Student: Here is a 65-residue minibinder against TsaE, a tRNA threonylcarbamoyladenosine biosynthesis protein from Chloroflexota.

Target: MPILDSRTLEFFSRSAEQTRRLGMRLGSLLEKGDVVWLQGDLGSGKTTLVQGIAQGWGSLDPVTSPTFVIVNMYRRPDQVNLYHLDAYRLQDATEAEDLDMELMLEQGALVVEWPERIAAALPEAYLKINMRWIADEQRGLVLLPQGERYDALIADFRRRVLGG

Starting design: GQREALAADIRALERYAEEKLQQIADEAGMPTRSIIRIRLKILRANFKYFIRLAQKGYGFFKYKL

The two are predicted to dock like this:
Amino acid sequence: MPILDSRTLEFFSRSAEQTRRLGMRLGSLLEKGDVVWLQGDLGSGKTTLVQGIAQGWGSLDPVTSPTFVIVNMYRRPDQVNLYHLDAYRLQDATEAEDLDMELMLEQGALVVEWPERIAAALPEAYLKINMRWIADEQRGLVLLPQGERYDALIADFRRRVLGG
Amino acid sequence: GQREALAADIRALERYAEEKLQQIADEAGMPTRSIIRIRLKILRANFKYFIRLAQKGYGFFKYKL
């Protein structure tokens, strides 16, 4: 068992379906204004997790990732939307400023892949999720909260996933 | 070949455009000014990215001939 502080959770997923289900539980707990930093190399399961998050959010829209898209909007009936940004596809931090992510966060929640490139344009409080490939469909997920909102979110997530 | 890859890229772009236009149409009766503004910013950012891919020779413009 890894040495973790009381604010950090680690999970091992044995399948894409387990990864999606973890995402669904997380997505059901997200609220307007929430920011998720999603990190991990290609093949680490980020897309599967985002599919789950959008599903748990209550998205009316399917999760798609065309090769020419930087930002997706996943609608919810109450118009509190989930925005999914792949910051790897941004040219620079000025382009991130042009998106006006503060406005997005007034209207919904944000999941950002590759957030390091645009950290200055993002809120200082967030939930970080580090994903890594282990073997086959097995994935590791480490959830690290930054800020009181995300400490509470992690505590709630822990109770729902671990029963405890 | 190149013609098949170009056709797939064009279909993906057409599908994306149709989906976004439909989303705007579905929301036109009820969207707030802020949501409309967000959608326009998203469309602009995605379009700029599409142009950068074209300028670098990725996908759609490698096969436009």

How does it sit?

Tutor: All structures and binding outcomes here are computed predictions, not laboratory measurements. The binder's second helix supplies most of the interface. Its I38 and I42 rest against target Y83 and M104, N46 hydrogen-bonds to the backbone of target I70 and V71, and R52 forms a salt bridge with target E95. Binder Y16, Y49, F50, L53 and F60 gather around F68, in a target loop.

Student: What does the first trial, the binder swap Y49D, do?

Tutor: Y49, in the second helix, lies against target F68, I70 and R89. The variant ranks far worse than the start, and no reliable binding arrangement emerges. A negative charge is probably costly beside those nonpolar target residues, F68 and I70.

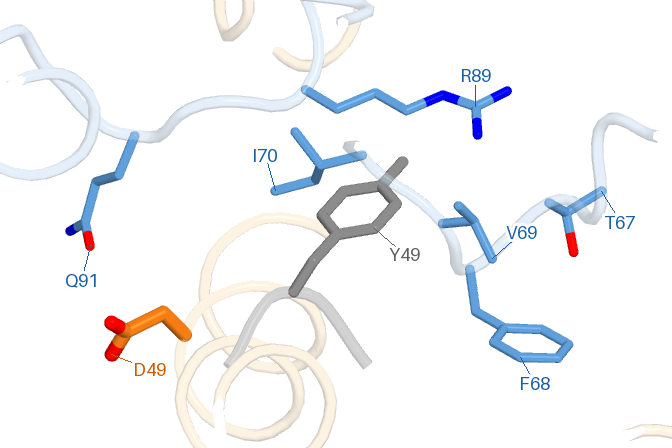
Y49D is overlaid on the earlier pose near target F68, I70 and R89, with the old side chain gray, the new one orange and target residues blue. Only one of the repeated predictions is pictured each time, with dashes for its possible hydrogen bonds; a bond that most other predictions lack is treated as absent in the text.

Student: And F60L?

Tutor: F60, in the binder's tail, touches target F68. The result is about level with the start, so F60 stays. Leucine makes no lasting contact, but binder A12, Q23 and S34 gain interactions with target F68, R75 and Q107, respectively, which may compensate.

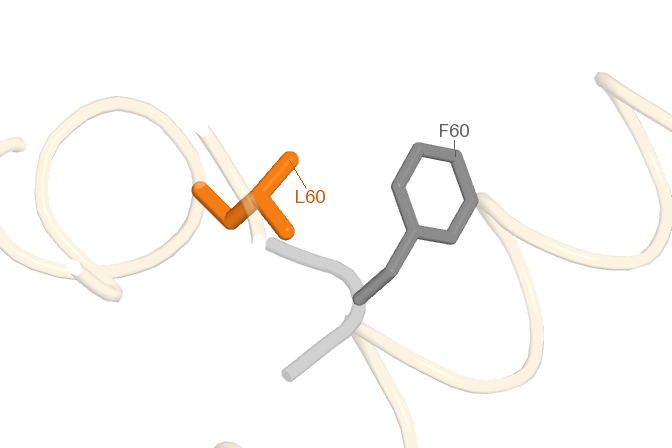
F60L is shown with the old binder overlaid on the new pose.

Student: What about Y16F with R39M?

Tutor: Y16, in the first helix, meets target F68 and V69, while R39, in the second, meets target M73. Predicted affinity is far lower, and the binder cannot be placed with confidence. Losing the tyrosine hydroxyl, the arginine side chain or both could be responsible.

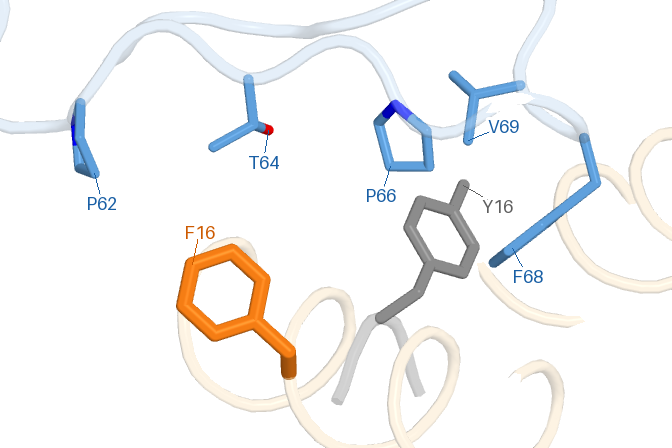
Y16F is overlaid on the earlier pose near target P66, F68 and V69.

Student: How do I38V and R39L fare together?

Tutor: I38 nestles among target Y83, L103, M104 and Q107, and R39 leans on target M73. This pair scores far below the start, again without a dependable pose. Valine may underfill the patch. Both this trial and the previous one remove R39, which suggests that it matters, though neither isolates it.

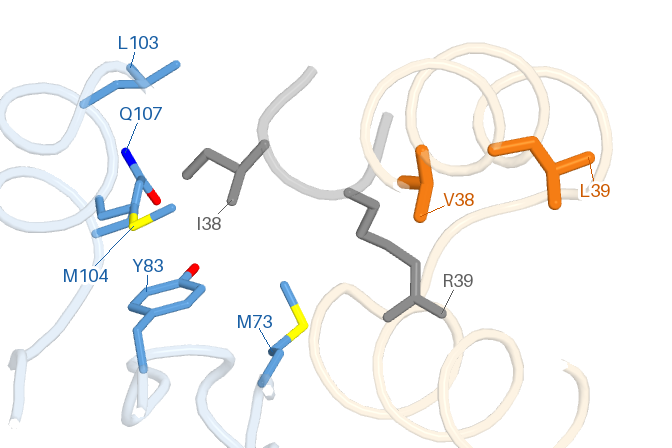
I38V and R39L are overlaid on the earlier pose near target M73, Y83, L103 and M104.

Student: What happens with L13F and I38L?

Tutor: L13, in the first helix, has no consistent target contact, while I38 occupies that largely nonpolar patch. The variant outperforms the start in silico and becomes the best design so far. F13 reaches target F68, and L38 keeps target Y83, L103 and M104. Binder Q23 gains a hydrogen bond to target D61, while binder K41 loses its bond to the backbone of target D98. Added aromatic packing or a better-fitting leucine could explain the gain.

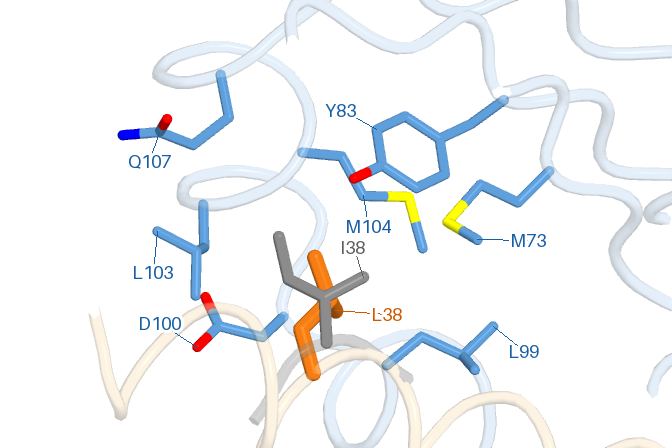
I38L is shown among target Y83, L103, M104 and Q107.

Student: On that design, what do I35Q and K41V do?

Tutor: Both sit in the second helix, where I35 now touches target L103 and Q107, and K41 forms a salt bridge with target D100. Predicted affinity is higher, and both swaps carry forward. Q35 hydrogen-bonds to target Q79, V41 rests on target L99, and binder S34 gains hydrogen bonds to target Q107. These may outweigh the lost salt bridge, but neither swap can be credited alone.

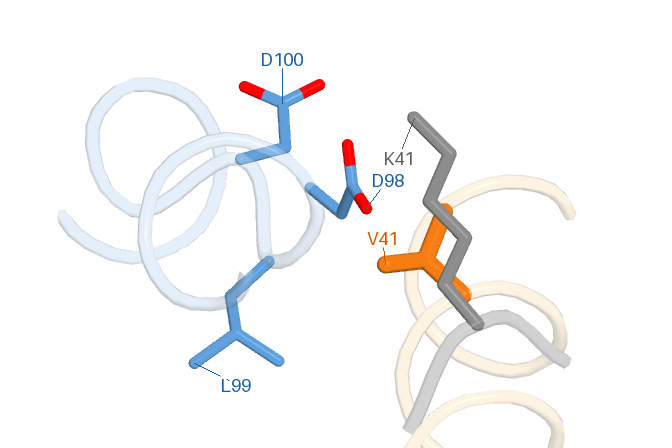
K41V is shown beside target D98, L99 and D100.

Student: What about L65F?

Tutor: L65 ends the binder and has no steady hold on the target. The ranking hardly moves, so leucine stays. Phenylalanine finds no partner either, presumably leaving its ring little to contribute.

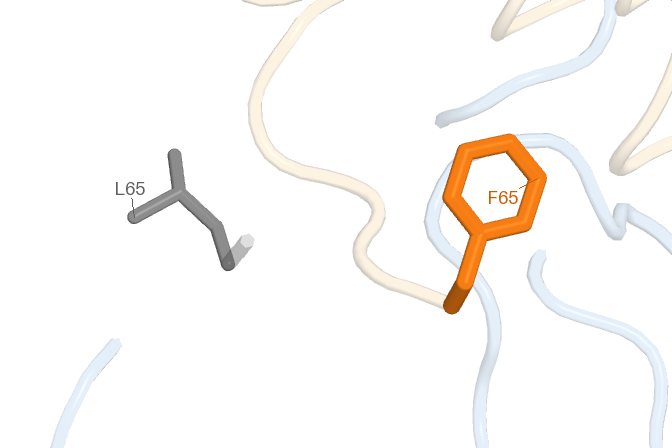
L65F is shown with the old binder superimposed on the new pose.

Student: And its neighbour, with K64D?

Tutor: K64 also lacks a regular target partner. Predicted affinity is essentially unchanged, and the swap is dropped. Aspartate stays unengaged, and although binder S34 loses its backbone hydrogen bond to target Q107, the charge reversal seems unimportant.

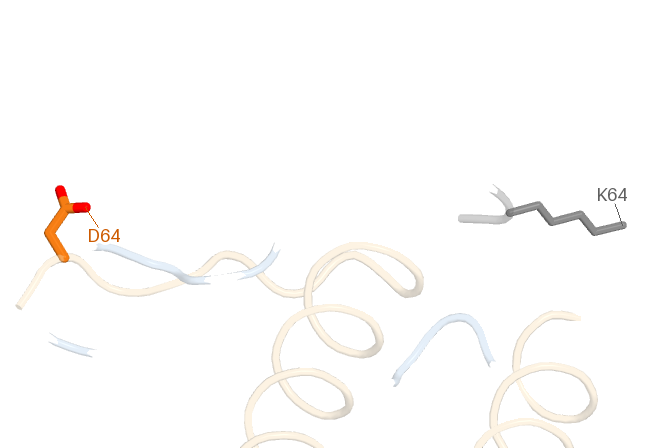
K64D is shown with the old binder laid over the new pose.

Student: What does F13I do?

Tutor: F13 lies against target F68. The variant is inferior by the score to the best design so far, so F13 remains. Isoleucine still touches F68, but a branched aliphatic side chain probably matches that ring less well than another aromatic ring does.

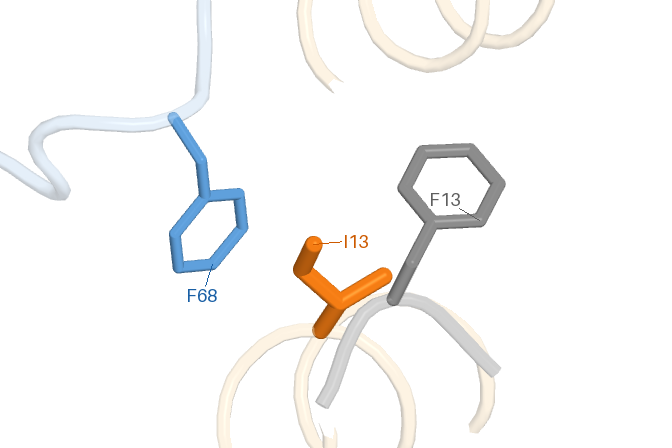
F13I is shown next to target F68.

Student: How does Y49S compare?

Tutor: Y49 contacts target F68, I70 and R89. Serine ranks about the same, and tyrosine is kept. S49 still touches target I70 and hydrogen-bonds to the backbone of target F68, perhaps offsetting the lost ring. That suggests Y49D suffers more from its charge than its size, although the two swaps sit in different designs.

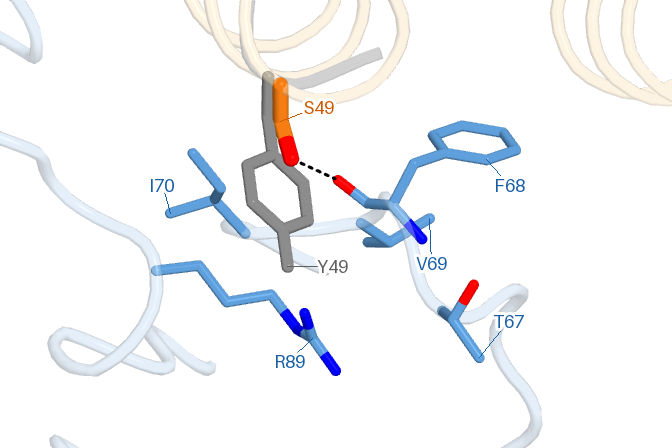
Y49S is shown beside target F68, I70 and R89.

Student: What about K20G with R52M?

Tutor: K20, in the first helix, has no stable target contact. R52 pairs with target E95, touches target Q91 and hydrogen-bonds to the backbone of target R89. The variant underperforms the best design so far by a wide margin in silico. M52 only grazes R89 and E95, and G20 gains no partner. Losing arginine's polar interactions is a plausible cause, but glycine may also destabilize the first helix.

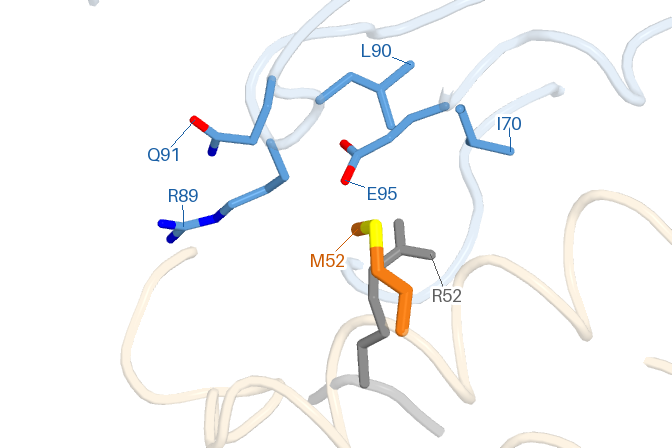
R52M is shown near target R89, Q91 and E95.

Student: And P31L?

Tutor: P31 sits in the loop between the binder's helices, without a persistent target contact. The variant scores above the best design so far and replaces it. L31 settles against target Q79, and binder Q35 now touches target Q107. Leucine probably extends the contact surface, and removing proline may also let the loop adjust.

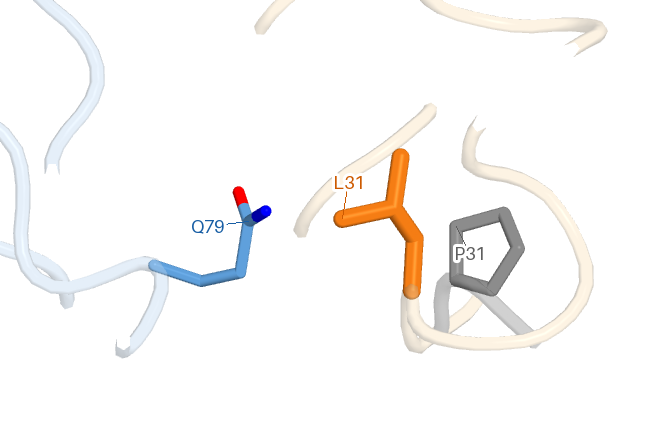
P31L is shown next to target Q79.

Student: What happens with L38A?

Tutor: L38 fits against target Y83, L103 and M104. Predicted affinity is lower, so leucine stays. Alanine reaches only L103, while binder Q35 loses target Q107 and binder R52 loses its bond to the backbone of target R89. The patch appears to need more nonpolar bulk than a methyl group supplies.

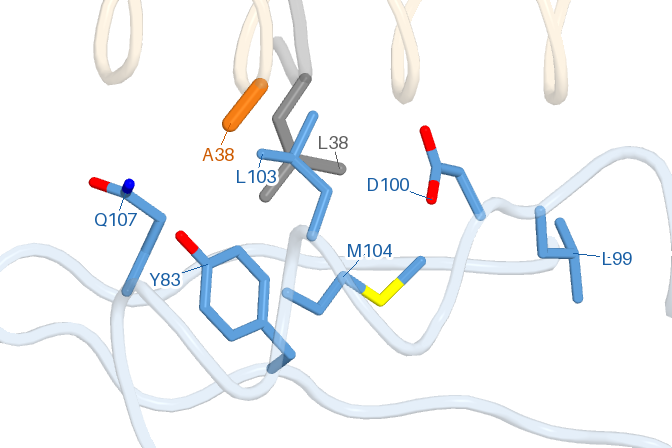
L38A is shown among target Y83, L103 and M104.

Student: How about Q23N together with K64D?

Tutor: Q23, in the first helix, leans on target R75, while K64 has no firm contact. The pair roughly ties with the best design so far and is not kept. The shorter asparagine still reaches R75, which may explain the tie, and D64 remains unengaged. Binder R39 comes near the like-charged R75 without an evident net cost.

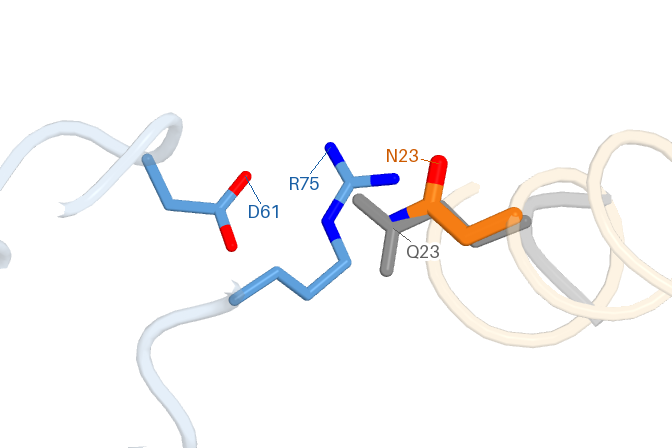
Q23N is shown near target D61 and R75.

Student: What does R44I do?

Tutor: R44, in the second helix, just brushes target D98. The variant scores about the same, so arginine remains. Isoleucine makes no sustained contact, suggesting that this position contributes little to the interface.

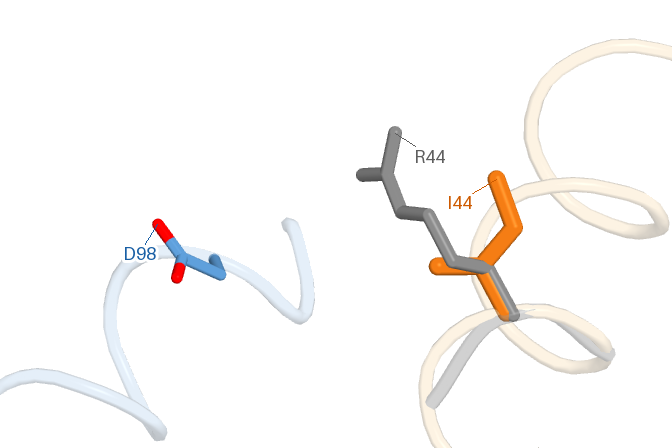
R44I is shown beside target D98.

Student: And G57K?

Tutor: G57 lies toward the end of the second helix, with no steady target partner. The variant ranks better, and the swap is kept. Lysine has no steady partner either, so contacts do not explain the gain. It may stabilize the helix relative to glycine.

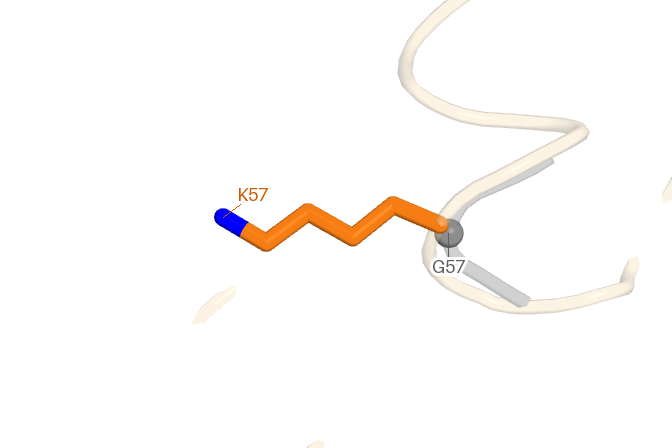
G57K is shown with no target residue close enough to draw.

Student: Which design is best overall?

Tutor: The one carrying L13F, P31L, I35Q, I38L, K41V and G57K. It ranks far better than the start, and its interface is predicted with confidence.

Final design: GQREALAADIRAFERYAEEKLQQIADEAGMLTRSQIRLRLVILRANFKYFIRLAQKKYGFFKYKL

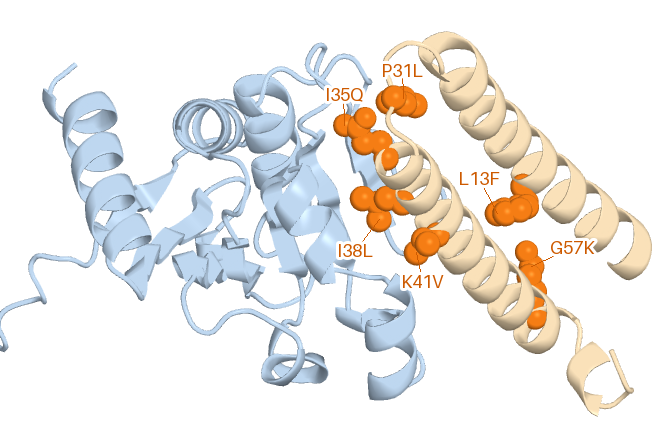
The final complex is shown with the target pale blue, the binder pale orange and side chains that differ from the start as orange spheres.

Student: So what does this target want from a binder?

Tutor: The predictions favor nonpolar packing in two areas. Target F68 is surrounded by binder F13, Y16, Y49, F50 and L53, with an aromatic ring preferred over isoleucine at 13, although serine is tolerated at 49. Target Y83, L99, L103 and M104 take aliphatic side chains at binder positions 38, 41 and 42. At the edge, leucine at binder 31 is favored against target Q79.

Polar contacts complete the modelled interface: binder N46 with the target backbone, binder R52 with target E95, binder E27 with target R75, and binder S34 with target Q107. No trial isolates their individual worth.

The predictions argue against aspartate at binder 49 and alanine at 38. They also favor keeping binder Y16, K20, R39 and R52, though that evidence comes only from paired swaps.